# Side-chain edits in a minibinder against a Vibrionaceae DUF4435 protein

The starting design was a helical minibinder of 64 residues, modelled against a DUF4435 domain-containing protein from Vibrionaceae.

Target sequence: MIPQYKTEYMSSVGLLYRQLQDVEIYVEDQDSEVFYCNLFTRLLQGVASIKKVIPLNGRKNVIDSAKSEPNDSPKVFIIDGDLFWSSQTFVNDNDRLYIHDFYCVENALFCANAAAKIVQESLGNVTFEQAKALLKWDEWVEEISPHLIRLFVLFSVSFKLKPSVKTTSRGFTSIITQPKNGLPKLDEAKVEQQYQEVLEALRLDYTDEQIESELADVLGFAEEHDLRIVSGKDFLVPLMCFKIKEVCGITLSVNSRNYRLSSHCDLDSLEPLKEFISRIIARYKPSH

Starting binder sequence: MRMSPSQTMRLMRLHRELREALRAHGPGSPEARRARRRLRRAYAAAGTPPAIADRSIALNERRV

All structures and binding effects described here were predicted by computation, and none was measured.

The binder lay across a helical surface of the target, using its N-terminal loop and helices 1 and 3. In the loop, M1 rested on target L199, D208, I211, E212 and L215, and the backbone of M3 hydrogen-bonded to target R150. Early in helix 1, P5, T8 and M9 covered the target patch of P146, H147, I149 and R150. Binder L11 and M12 met target L219, while H15 lay against target G220 and E223, and R19 formed salt bridges with target E223 and E224.

Helix 2 contributed Y43, which touched target A216. Along helix 3, binder I52, R55, S56, L59, N60 and R63 followed the target from E209 to F221, with R63 also reaching target Q88. Every edit below was made in the binder, and each design was built from the running best and compared with it.

## Design 1: S4T

S4T, in the N-terminal loop, left predicted binding essentially unchanged. Serine had only grazed target R150, and threonine, with its extra methyl group, did the same. Binder R19 gained packing against target E224, to no evident benefit. The starting design remained the running best.

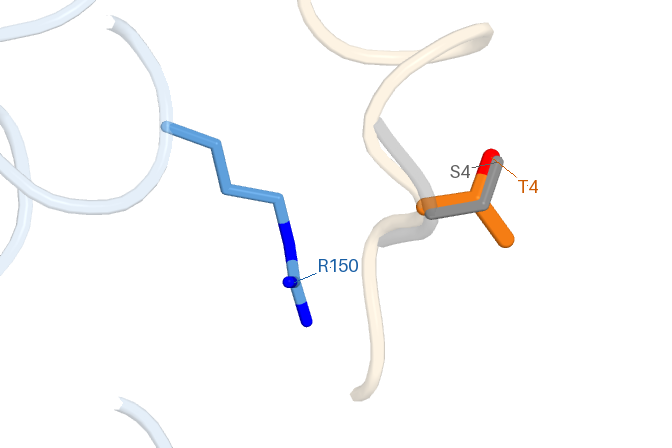
S4T beside target R150, with the old side chain in gray, the new one in orange and the target in blue. The close-ups each come from a single predicted structure, whose polar contacts are dashed; only those that persist from model to model count as bonds in the text.

## Design 2: P5S and N60I

The design with P5S in helix 1 and N60I in helix 3 was predicted to bind more weakly. Proline had lain against target P146, H147 and R150. Serine added a hydrogen bond to H147 but no longer reached R150. Isoleucine at position 60 failed to keep the asparagine's contact with target G220. Nearby, binder S56 and L59 let go of target A216 and D217, although binder R16 met target E223. Either edit could have been responsible, and neither was kept.

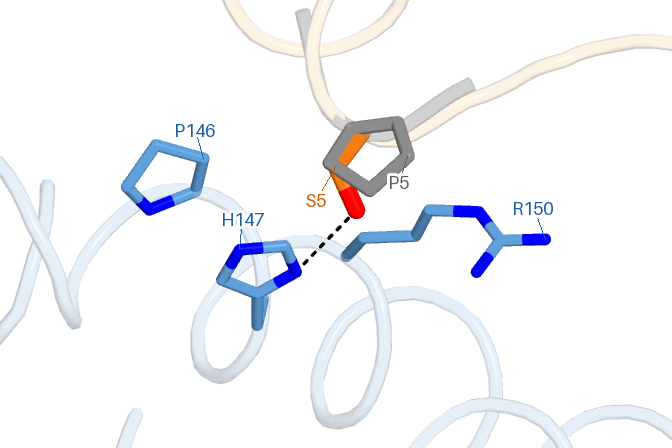
P5S with target P146, H147 and R150.

## Design 3: H15M

With H15M in helix 1, the binder was predicted to bind more tightly. Methionine kept the histidine's contacts with target G220 and E223 and also reached L219. Its flexible, nonpolar chain probably suited that leucine, extending the hydrophobic patch made by binder L11 and M12. Elsewhere, binder R16 gained packing against target E223, while S56 and L59 lost their contacts with target A216 and D217. This design became the running best.

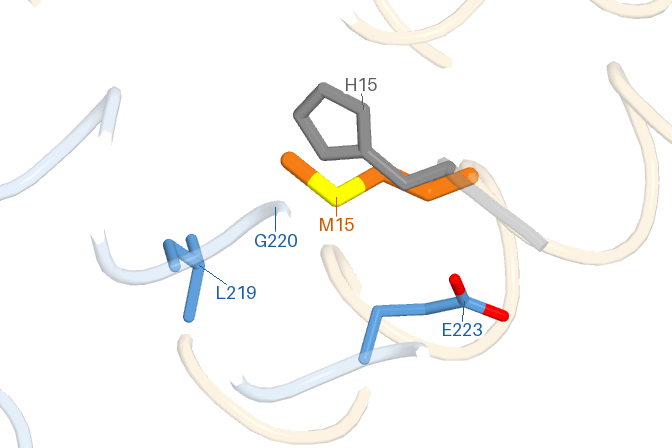
H15M with target L219, G220 and E223.

## Design 4: Y43R

Y43R, in helix 2, was far inferior by the score. In the running best the tyrosine only brushed target A216 and L219, yet with arginine the binder could not be placed reliably on the target. Such light contacts do not explain so large a loss. The ring may have supported the binder's own fold, or a charge may have been unwelcome near target L219. Tyrosine was retained.

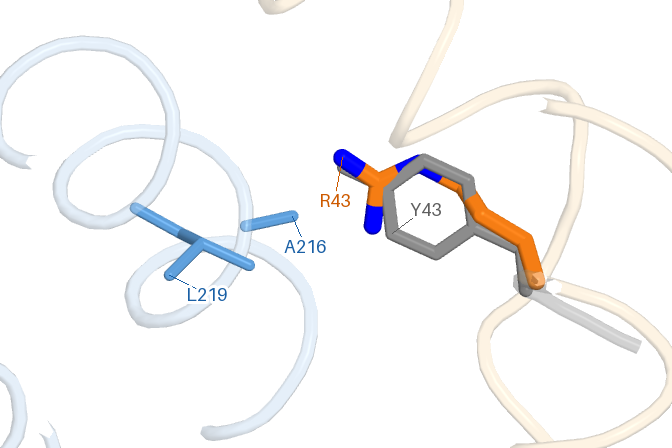
Y43R with target A216 and L219.

## Design 5: M15T and R19K

Together, the helix 1 edits M15T and R19K were about level with the running best by the score. The shorter threonine touched target E223 but gave up L219 and G220. Lysine preserved the arginine's salt bridge to target E223 and added one to E224, and binder R16 and S56 gained hydrogen bonds to the target backbone at E223 and A216. The polar gains may have offset the lost packing, but the edits were not separated. Neither was carried forward.

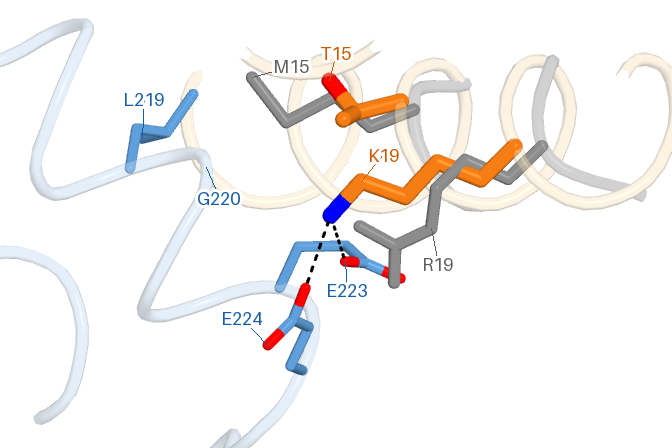
M15T and R19K with target L219, G220, E223 and E224.

## Design 6: R19H

Predicted binding weakened with R19H in helix 1. The salt bridge to target E223 gave way to a hydrogen bond, and a regained hydrogen bond from binder S56 to the backbone of target A216 did not compensate. Histidine is shorter than arginine or lysine and mostly uncharged at neutral pH, which suggests that this acidic part of the target preferred a long, positive side chain. R19 stayed.

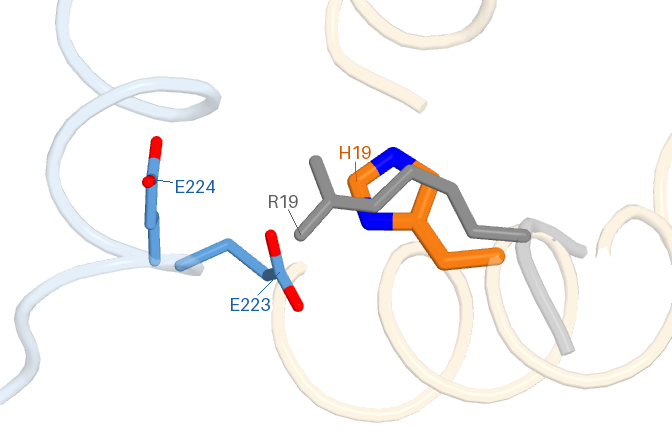
R19H with target E223 and E224.

## Design 7: R55K

R55K, in helix 3, made no appreciable difference by the score. Arginine had formed a hydrogen bond with target S213 and a salt bridge with D217, whereas lysine merely skimmed both. Those bonds apparently added little, at least while a positive charge remained nearby. The running best was unchanged.

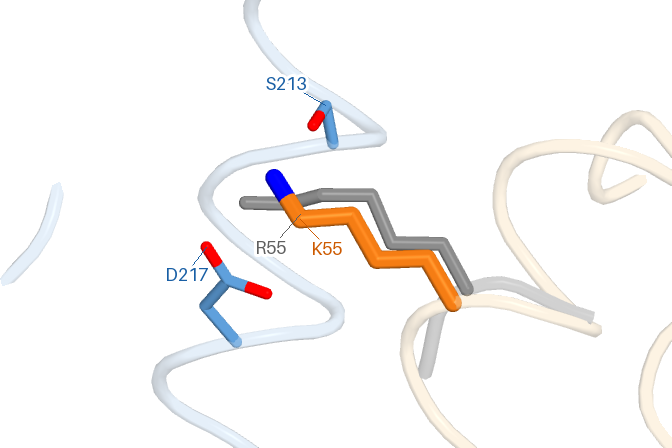
R55K with target S213 and D217.

## Design 8: T8K

The binder carrying T8K in helix 1 was predicted to bind much more weakly. Threonine had sat against target R150, and with lysine no trustworthy arrangement of the complex emerged. A long, positive side chain probably crowded this site and repelled the target's arginine. The edit was discarded.

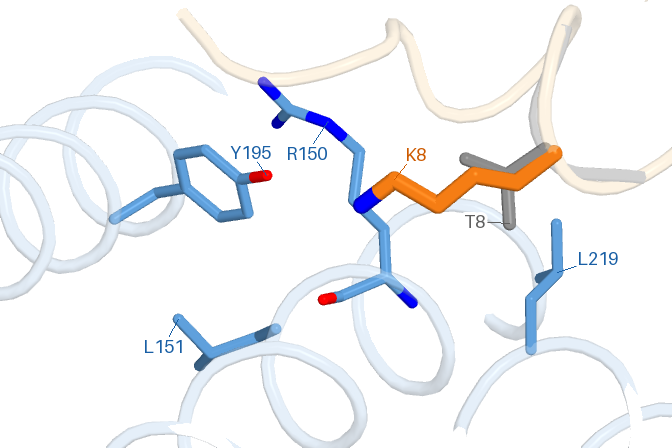
T8K, laid onto the earlier design's pose, with target R150, L151, Y195 and L219.

## Design 9: R16E and Y43Q

Combining R16E in helix 1 with Y43Q in helix 2 gave a design far inferior by the score. R16 had packed against target E223 and formed a salt bridge with it, while Y43 had lightly touched target A216 and L219. The edited binder had no dependable position on the target. Glutamate would have set like charges together at target E223, and glutamine removed the same ring as Y43R had. Either or both could have caused the loss, and the pair was dropped.

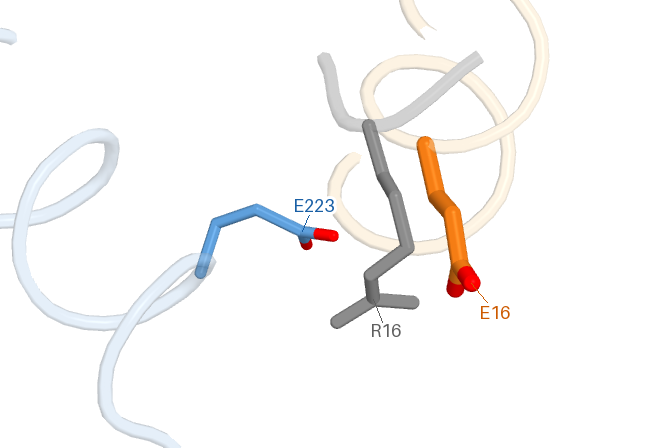
R16E with target E223.

## Design 10: R16Q

On its own, R16Q led to much weaker predicted binding. Glutamine made only glancing contact with target E223, losing both the packing and the salt bridge of arginine. A neutral replacement was thus enough to do harm, which points to the charge and reach of R16 as important to the interface. Arginine was kept.

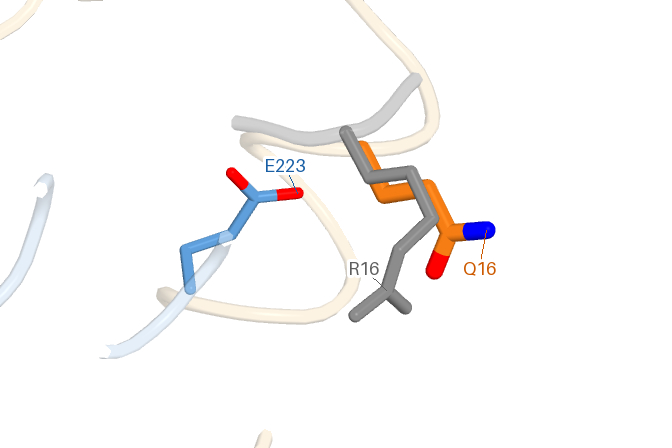
R16Q with target E223.

## Design 11: T8R

By the score, T8R in helix 1 was far inferior to the running best. Where threonine had fitted against target R150, arginine left the binder without a reliable placement, as lysine had. Both results suggest a poor site for a long, positive side chain, though they do not distinguish size from charge. T8 remained.

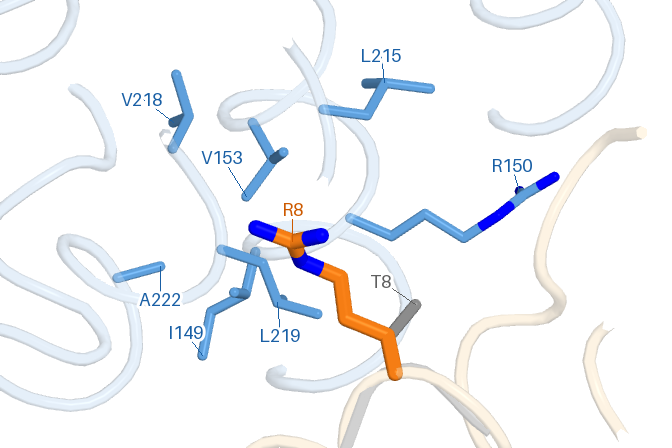
T8R, laid onto the earlier design's pose, with target I149, R150, V153, L215, V218, L219 and A222.

## Design 12: M1N

M1N, at the N-terminus, had little effect on predicted binding. Although M1 had rested on the target in the starting design, it held no consistent contact in the running best, and asparagine only just reached target E212. The chain end was probably mobile enough to accept either residue. The edit was not adopted.

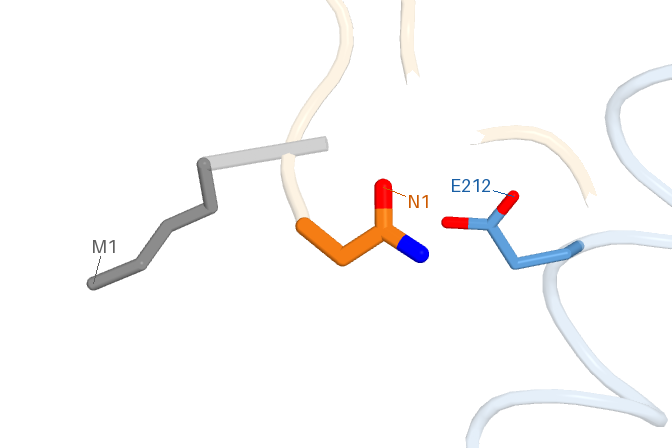
M1N with target E212, the old binder laid onto the new pose.

## Design 13: I52V

The design with I52V in helix 3 roughly matched the running best by the score. Isoleucine had touched target E209, E212 and S213, and valine, a carbon smaller, kept only S213. Nonpolar packing against those glutamates seems to have been worth little. The running best kept I52.

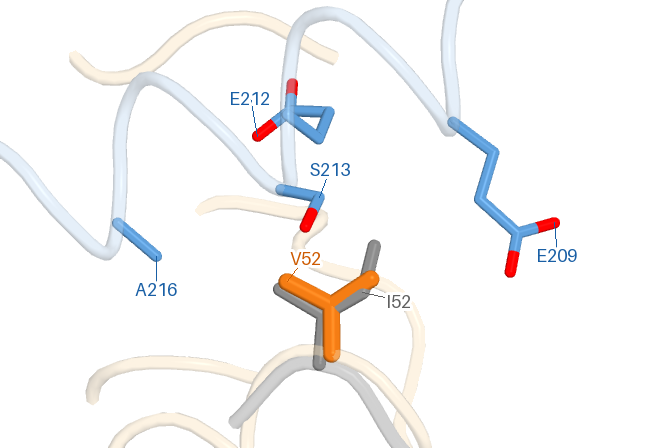
I52V with target E209, E212, S213 and A216.

## Design 14: R63E

Predicted binding stayed about the same with R63E, near the end of helix 3. The arginine's salt bridge to target E224 disappeared, and glutamate found no lasting partner. Contacts along helix 1 also shifted. Binder M9 exchanged target S145 for E224 and H225, binder M12 gained target E224, and binder M15 and R16 lost packing against target E223. The charge reversal may have been tolerated because a side chain near the terminus can turn toward solvent. It was not carried forward.

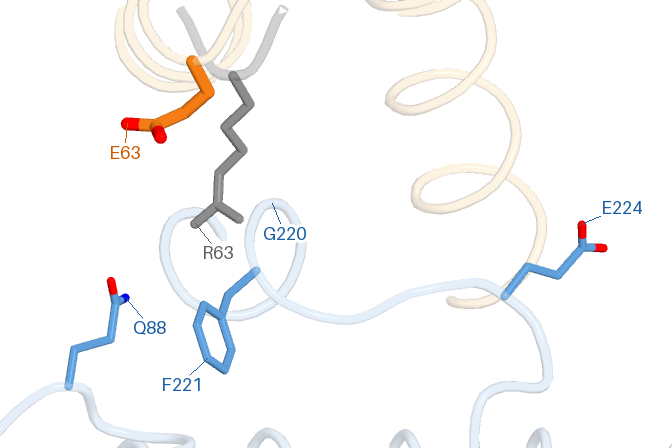
R63E with target Q88, G220, F221 and E224.

## Design 15: M15Y

M15Y, in helix 1, was inferior by the score. Tyrosine touched the same target residues as methionine, L219, G220 and E223, so its own contacts do not explain the result. Around it, binder M12 lost target L219 and binder I52 lost target E212, while binder Y43 and S56 gained contact with target A216. The bulky, rigid ring may have disturbed neighbouring packing that methionine accommodated. M15 was retained.

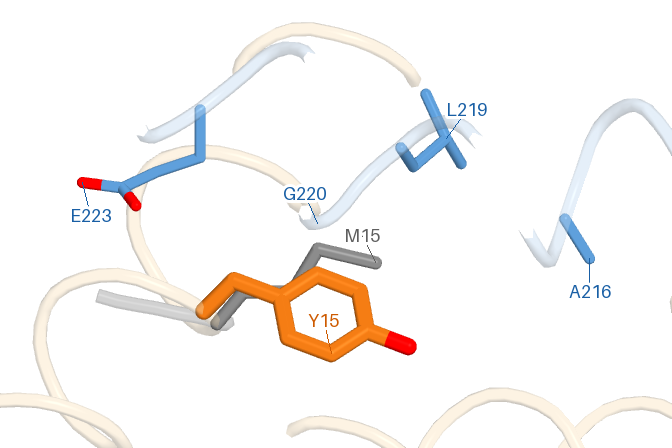
M15Y with target A216, L219, G220 and E223.

## Design 16: E17D

E17D, in helix 1, was neutral by the score. Neither glutamate nor aspartate made persistent contact with the target, consistent with a position outside the interface where shortening an acidic side chain mattered little. The running best stood.

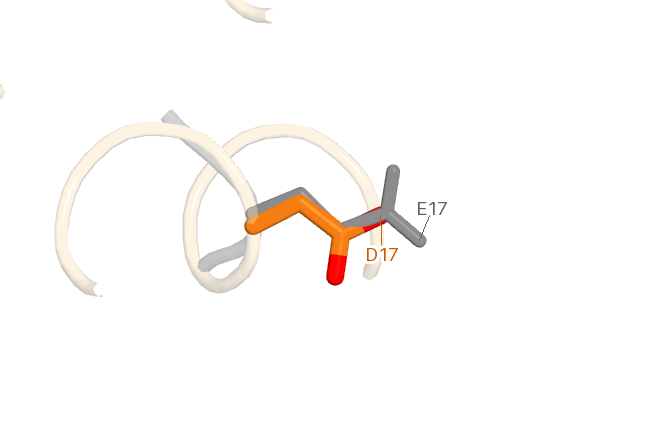
E17D, with no target residue close enough to be drawn.

## Design 17: S4T and S56A

With S4T in the N-terminal loop and S56A in helix 3, the binder was predicted to bind more tightly. Before and after, position 4 only grazed target R150 and position 56 only grazed target A216, so the local contacts offer no explanation. Elsewhere, binder R63 gained a salt bridge to target E223, and binder M12 lost contact with target A222.

S4T alone had been neutral in the starting design, which hints at a role for S56A. Alanine favors a helix more than serine does and might suit the nonpolar target A216. However, S56A was never tried alone, and H15M was now present, so the gain belongs to the pair. Both edits entered the running best.

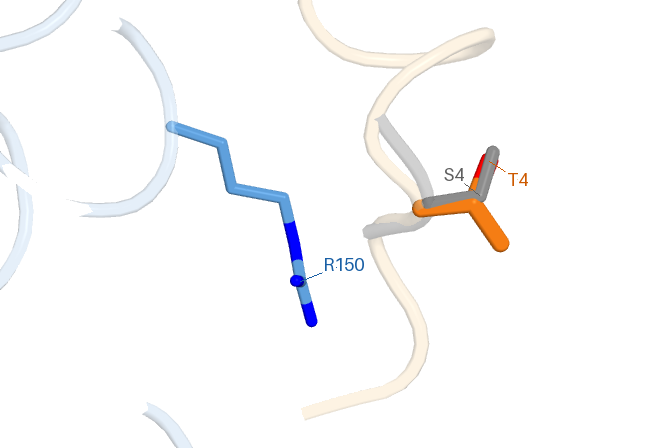
S4T with target R150.

## The design with S4T, H15M and S56A

Design 17 was the best overall. It carried S4T, H15M and S56A, was far superior to the starting design by the score, and had a confidently predicted interface.

Final binder sequence: MRMTPSQTMRLMRLMRELREALRAHGPGSPEARRARRRLRRAYAAAGTPPAIADRAIALNERRV

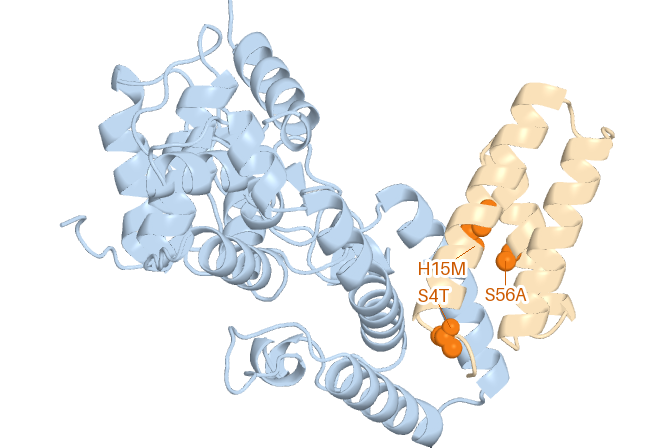
The whole final complex, with the target in pale blue, the binder in pale orange and the side chains changed by S4T, H15M and S56A as orange spheres.

## What the predictions favored

The predictions favored a binder whose helix 1 carried the interface, nonpolar in its middle and positive farther along. Binder P5, T8 and M9 covered the target around P146 to R150, and binder L11, M12 and M15 gathered on target L219, although M9, L11 and M12 were never edited. At position 15, flexible methionine was preferred to histidine or tyrosine. Facing target E223, the preferred residues were arginine at position 16 and a long, positive side chain at position 19, where lysine was tolerated alongside M15T.

The periphery was more permissive. Single edits at binder positions 1, 4, 17, 52, 55 and 63 changed little, even when they removed a salt bridge, while T4 and A56 were favored together. The changes most clearly to avoid were lysine or arginine at position 8 beside target R150, loss of arginine at position 16, and arginine in place of Y43, despite that tyrosine's faint contact with the target. R19H, M15Y and the pairing of P5S with N60I were also predicted to weaken binding.